# Nanobody interface review: an archaeal RBP11-like domain

The target is an archaeal DNA-directed RNA polymerase RBP11-like dimerisation domain-containing protein.

Target sequence: MIKMEKVVFEKNKIKLMFKPFDQGMLNAINKKIWEDKSVKKSGFQVTHPEVGEAIFTLETEKTDAKKVWNNAVAELKKQFKEISN

Starting nanobody, numbered sequentially along the chain: QVQLVETGGGLVQAGGSLRLSCAASGRTFSTHPMAWFRQAPGTEREFVALIDPVDDTEYADSVKGRFVISRDNDKNMAYLQMNSLKSEDTAIYYCGAGGLLLLGDDPDPDSYDYWGQGTQVTVSS

Structure prediction before any mutation:
């Protein structure tokens, strides 16, 4: 079962923990995020490889970081049939 | 194949409590926002509560402090605990599920891709 937890949740900065993480999914989301001009920092790193834990960080300038995240996910929705299975 | 099914509705006296359940099948919704909306006759569908994949919650002002949304991802369920019920809470309650990985989502019903058929809650005085 995929778990998704907030680590940092601020207007212009979010950190999300994934366990297990899907590298292809996070890479695709990150690539889409960087298309938004408000992005200052975006990427993920594996923190506990033995349990598949990773933390994704997103920092934005003016735009709400949650909105940038949701935009990226929505744009990828048409390309994915089932991400969570 | 994907279904959301609401249960737990019924007739209750003002001041009473009910717990609604939303059973999801056909896929796992643990990384989807889930929400409850309601609709009384002659009105538009009204946002009640949401819970997103990181367990952030939002409530309509009319239910704050009285209703609690929760989820059980192991059972693929969402719940709405309704306390201190009032006659104006009488409505059909609908469970909705949003897009994969969306965070702190909008109370706009257009943000939800899947809907149940609803369960009637009637609060009598």
């Amino acid at each position: 079962m995929i778990k998704m937890e907030k680590v940092v949740f601020e207007k212009n900065k979010i950190k999300l923990m994934f366990k297990p993480f899907d590298q292809g999914m996070l890479n695709a989301i990150n690539k889409k995020i960087w298309e938004d001009k408000s992005v200052k920092k975006s990427g993920f790193q594996v923190t506990h490889p033995e349990v598949g834990e990773a933390i994704f960080t997103l920092e934005t300038e003016k735009t709400d970081a949650k909105k940038v995240w949701n935009n990226a996910v929505a744009e990828l929705k048409k390309q994915f049939k089932e991400i969570s299975n | 194949q994907v279904q959301l099914v609401e249960t737990g509705g019924g007739l209750v006296q003002a001041g009473g409590s009910l717990r609604l359940s939303c059973a999801a099948s056909g896929r796992t919704f643990s990384t989807h926002p889930m929400a409850w909306f309601r609709q009384a006759p002659g009105t538009e569908r009204e946002f009640v509560a949401l819970i997103d994949p990181v367990d952030d919650t939002e409530y309509a002002d009319s239910v704050k402090g009285r209703f609690v949304i929760s989820r059980d991802n192991d059972k693929n369920m969402a719940y709405l605990q309704m306390n201190s019920l009032k006659s104006e809470d009488t409505a059909i309650y609908y469970c909705g599920a949003g897009g994969l990985l969306l965070l702190g989502d909008d109370p706009d019903p257009d943000s939800y891709d899947y809907w149940g058929q609803g369960t009637q809650v009637t609060v009598s005085s």

All structures and binding outcomes here are computational predictions, and none has been measured.

## CDR3 and CDR2 across the helices and strands

L101->P + L103->Y scores far below the starting design. Originally, CDR3's L101 packs against target M4, M25 and V73 and hydrogen-bonds through its backbone to W69. Its neighbour L103 rests against target M4, F9, L16, K66 and W69, with a backbone hydrogen bond to N70. The mutant has no reliable placement, and the cost cannot be divided between the substitutions.

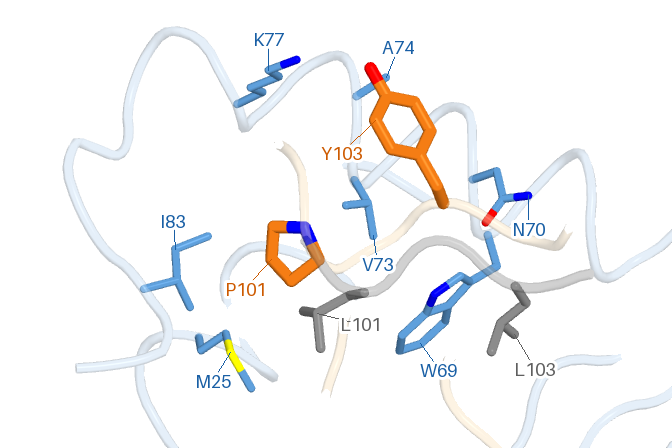
L101->P + L103->Y laid onto the earlier pose near target M25, W69, N70 and V73, with old side chains gray, new ones orange and target residues blue. Dashes in these pictures mark polar contacts in a single prediction; the text follows the consensus of the predictions, so the two can differ.

With V54->P, predicted affinity decreases. This CDR2 valine lies against target strand residues M4, E5, K6 and F9. The proline mutant cannot be positioned with confidence, possibly because the ring constrains the loop.

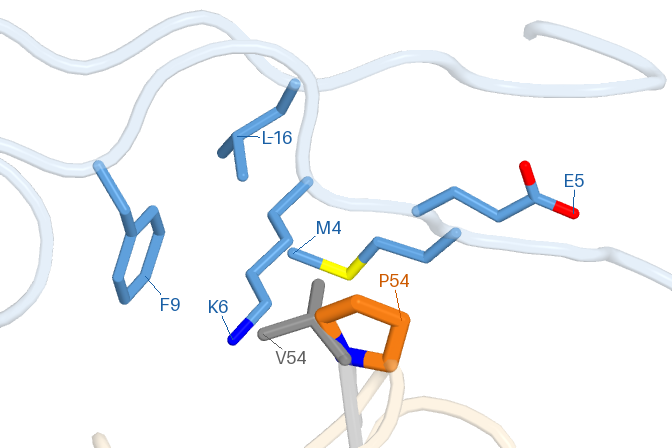
V54->P overlaid on the earlier pose beside target M4, E5, K6 and F9.

L103->N is far inferior by the score and yields no dependable complex. Asparagine is close to leucine in size, so its polar amide is the likely mismatch with the surface around target F9 and W69.

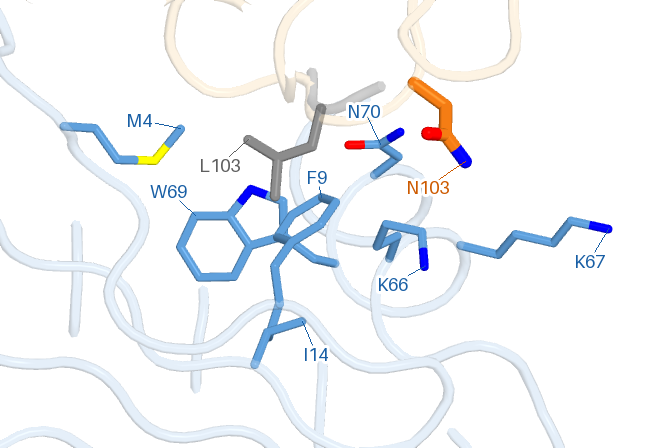
L103->N among target M4, F9, K66, W69 and N70.

V54->S scores below the incumbent, still the starting design. The binding mode becomes uncertain, and the small, polar serine probably cannot replace valine's packing on target M4 and F9.

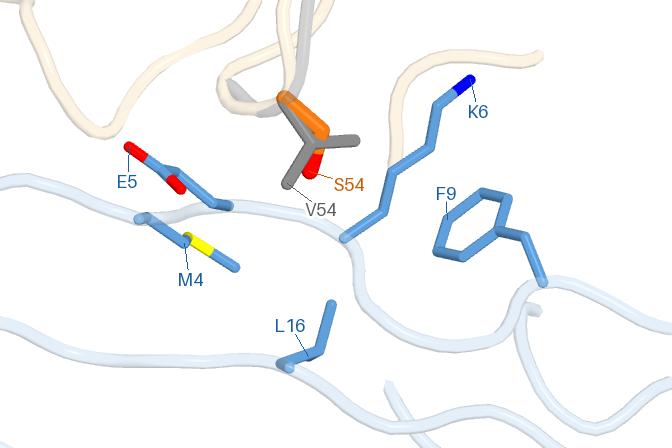
V54->S superimposed on the earlier pose near target M4, K6 and F9.

G104->S increases predicted affinity and becomes the incumbent. The CDR3 glycine only grazes target K66, whereas serine hydrogen-bonds to it through both backbone and side chain. Binder D105 also gains a salt bridge to target K67. These polar links plausibly secure the loop beside the hydrophobic patch.

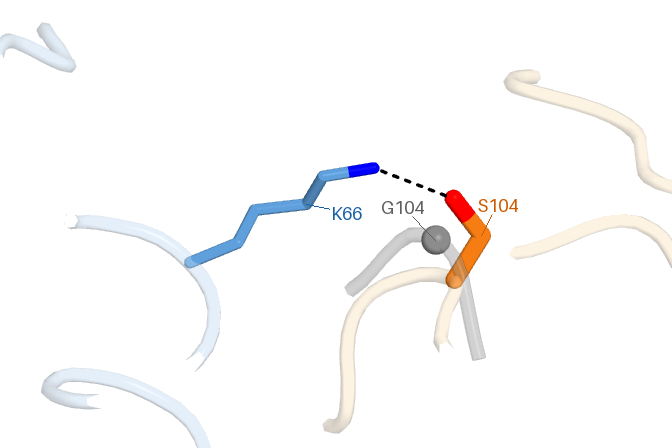
G104->S next to target K66.

## The CDR3 leucines and their CDR2 neighbours

L103->H scores far below the new incumbent. There, the leucine packs on target F9, K66 and W69 and keeps its backbone bond to N70. Histidine gives no trustworthy pose, suggesting that a rigid, polar ring fits this site poorly.

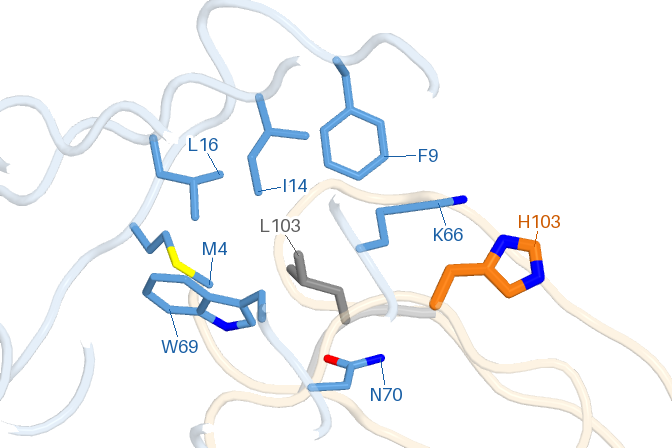
L103->H among target F9, K66, W69 and N70.

For L103->F, predicted affinity decreases sharply, and the placement is again unresolved. Phenylalanine is nonpolar, so hydrophobicity alone appears insufficient beside target F9 and W69. Shape probably matters too.

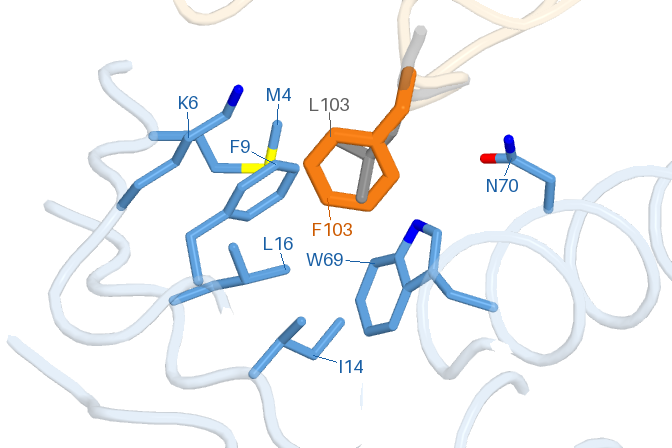
L103->F near target F9, L16, W69 and N70.

L101->T is inferior to the incumbent by the score. Threonine keeps the backbone bond to target W69 but gives up leucine's packing on M4, M25 and V73. As the nanobody shifts, its L102 leaves target V73, L103 leaves target F9, and S104 loses its backbone bond to target K66. The leucine's nonpolar reach seems to support the whole loop.

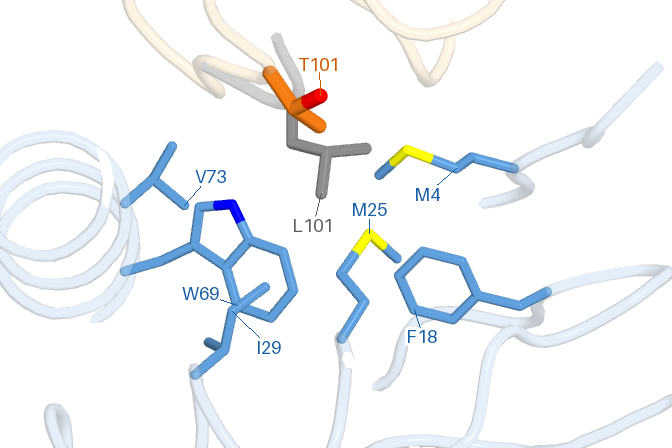
L101->T near target M4, M25, W69 and V73.

V54->W scores far below the incumbent. No credible arrangement replaces valine's contacts with target M4, E5, K6 and F9, and the large indole may simply lack room against the strand.

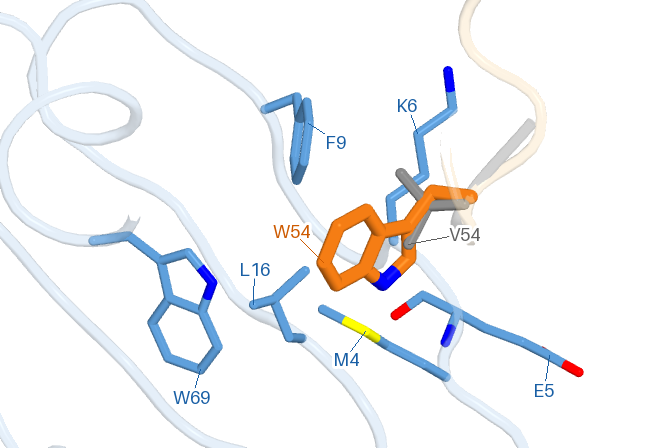
V54->W laid onto the earlier pose beside target M4, E5, K6 and F9.

Under L102->F, predicted affinity decreases. Phenylalanine retains this CDR3 leucine's packing on target helix residues N70 and V73 and adds A74, while binder L103 gains target L16. The extra contacts leave the decrease unexplained.

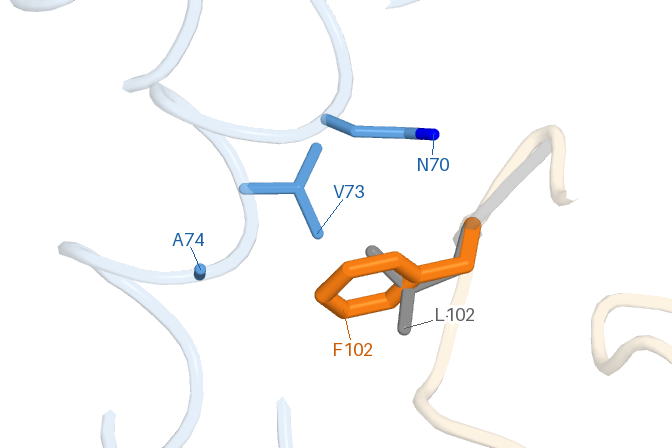
L102->F against target N70, V73 and A74.

L103->P is far inferior by the score, with no settled pose. Proline lacks a backbone NH and restricts the chain, which could disturb both the leucine's bond to target N70 and its fit against F9, K66 and W69.

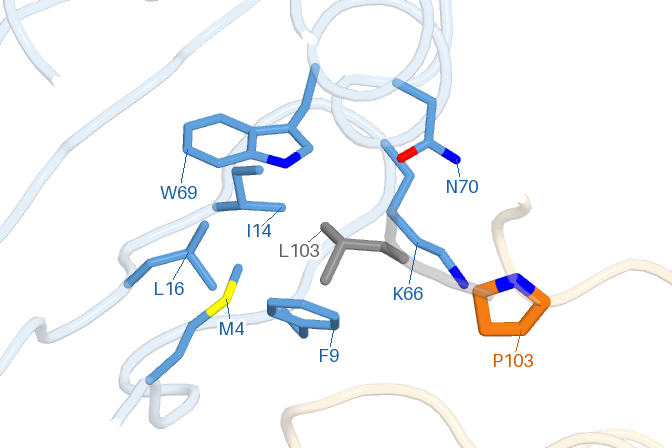
L103->P overlaid on the earlier pose near target F9, K66, W69 and N70.

L103->M scores below the incumbent. Methionine preserves the packing on target F9, K66 and W69 and the backbone bond to N70, and it also reaches L16. Binder S104, however, loses its side-chain bond to target K66. A flexible, nonpolar chain apparently fits the site, though perhaps at its neighbour's expense.

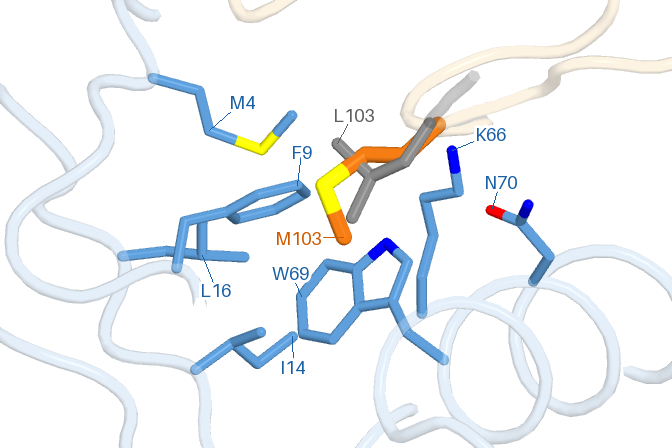
L103->M among target F9, L16, K66, W69 and N70.

With L101->P alone, predicted affinity decreases. Proline keeps the backbone bond to target W69 and the contact with V73, but loses M4 and M25. Binder L100 picks up target V73 and K77, apparently without making up the difference. As with threonine, the shorter side chain leaves the target methionines without their leucine partner.

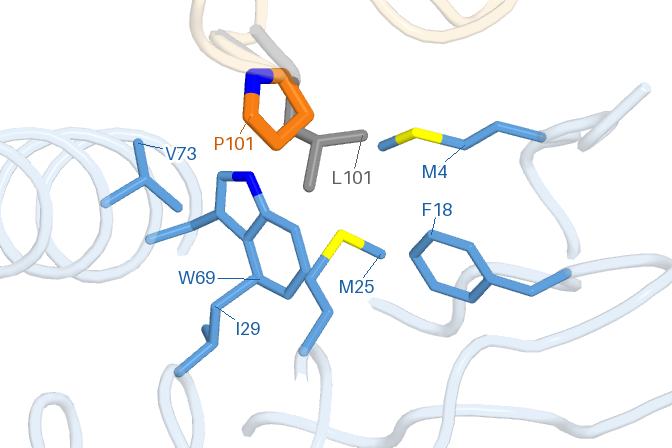
L101->P near target M4, M25, W69 and V73.

## The strand edge, CDR3 and CDR1

D56->N is superior by the score and is carried forward alongside G104->S. This CDR2 position trades a salt bridge with target K6 for a hydrogen bond and still packs on target F9. Elsewhere, binder V54 loses target F9, S104 loses its side-chain bond to target K66, and the bridge from D105 to target K67 disappears. The contacts do not account for the gain, although a neutral amide may be easier than a charge to bury beside an aromatic ring.

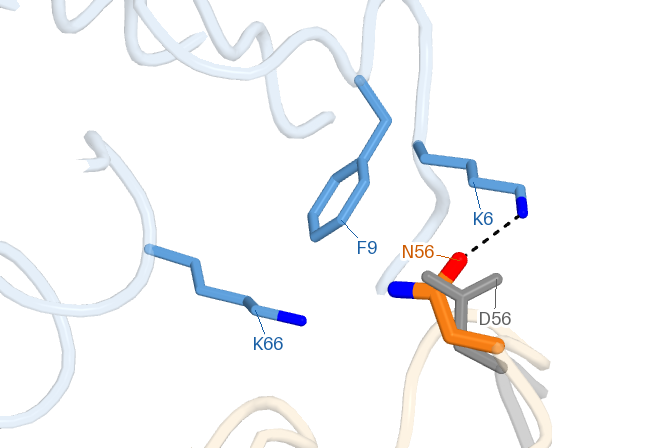
D56->N beside target K6, F9 and K66.

For L103->D, predicted affinity decreases steeply, and no reliable complex emerges. Target K66 is nearby, but placing a carboxylate where leucine meets target F9 and W69 probably costs more than the lysine can repay.

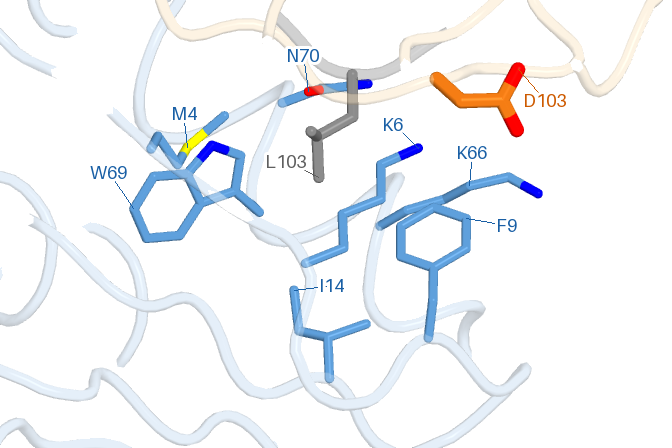
L103->D among target F9, K66, W69 and N70.

V54->W, now on the incumbent carrying N56, scores far below it. Valine here packs on target M4, E5 and K6, while tryptophan again leaves the pose undefined. Bulk remains the likely problem.

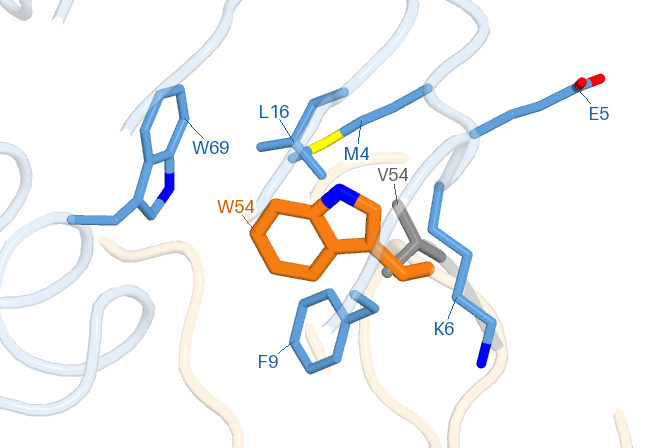
V54->W superimposed on the earlier pose near target M4, E5, K6 and F9.

P33->N + L103->V scores far above the incumbent and replaces it. Position 33 in CDR1 makes no stable target contact as either residue. V103 keeps the packing on target F9 and K66 but relinquishes W69 and the backbone bond to N70.

The pose changes, and the CDR3 leucines each take over a neighbour's role. Binder L100 now packs on target M25 and V73 and forms the backbone bond to W69, replacing L101, which sits on target N70 and V73. Binder L102 occupies the site at target F9, K66 and W69 and forms the backbone bond to N70. Binder G99 also gains a backbone bond to target K77, and T31 gains target M4. This change of register may underlie the improvement, but neither substitution is tested alone, so neither can take the credit.

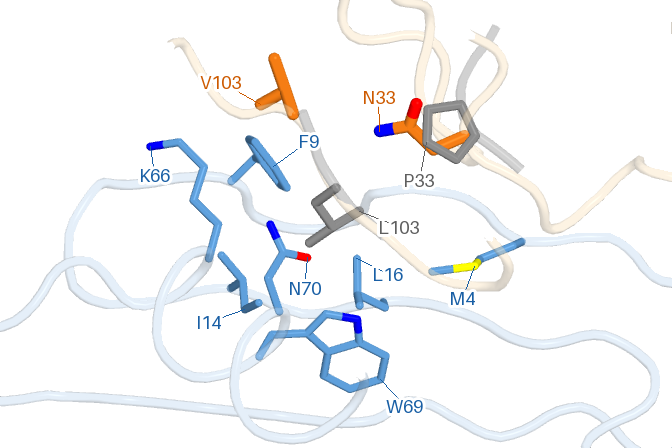
P33->N + L103->V, shown with target M4, F9, K66, W69 and N70.

## The resulting complex

The best design combines P33->N + D56->N + L103->V + G104->S. It scores far above the start, and its interface is confidently predicted.

Final sequence: QVQLVETGGGLVQAGGSLRLSCAASGRTFSTHNMAWFRQAPGTEREFVALIDPVDNTEYADSVKGRFVISRDNDKNMAYLQMNSLKSEDTAIYYCGAGGLLLVSDDPDPDSYDYWGQGTQVTVSS

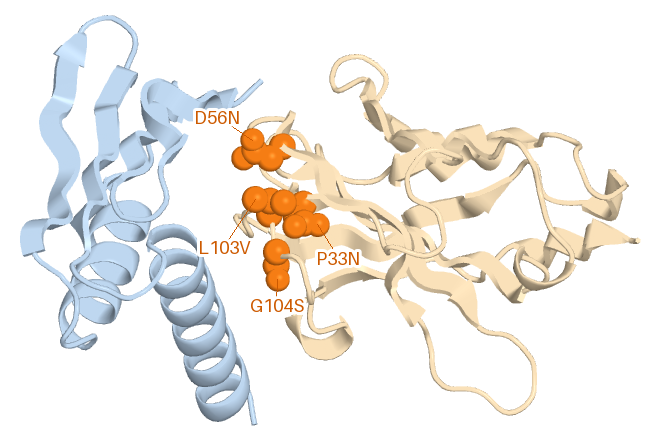
The whole final complex, with the target pale blue, the binder pale orange and side chains that differ from the start as orange spheres.

## What this target wants from a binder

The predictions favor a run of aliphatic CDR3 side chains, supported by backbone hydrogen bonds to target W69, N70 and K77. Leucines fill the main sites in both registers: L100 ends up at target M25 and V73, L101 at target N70 and V73, and L102 at target F9, K66 and W69. V103 adds packing on target F9 and K66. Because the loop can slide, these preferences are best followed by target site.

Along the target's strand, the predictions favor compact, nonpolar V54 against M4, E5 and K6, and neutral N56 beside K6 and F9. Binder T31 and P53 also cover target M4, while S30 and framework N73 meet target M1. Binder D113 keeps a salt bridge to target K77. These supporting positions, from T31 onward, are not varied, so their preferences are untested. S104 is favored over glycine when introduced, although its bonds to target K66 do not persist in the final pose.

The predictions argue most strongly against aromatic, polar, charged or proline replacements for the leucine at target F9 and W69, and against tryptophan at binder position 54. Smaller penalties follow methionine at that leucine site, threonine or proline facing target M25, phenylalanine over target N70 and V73, and serine or proline at binder position 54. Added contacts alone do not reliably increase predicted affinity.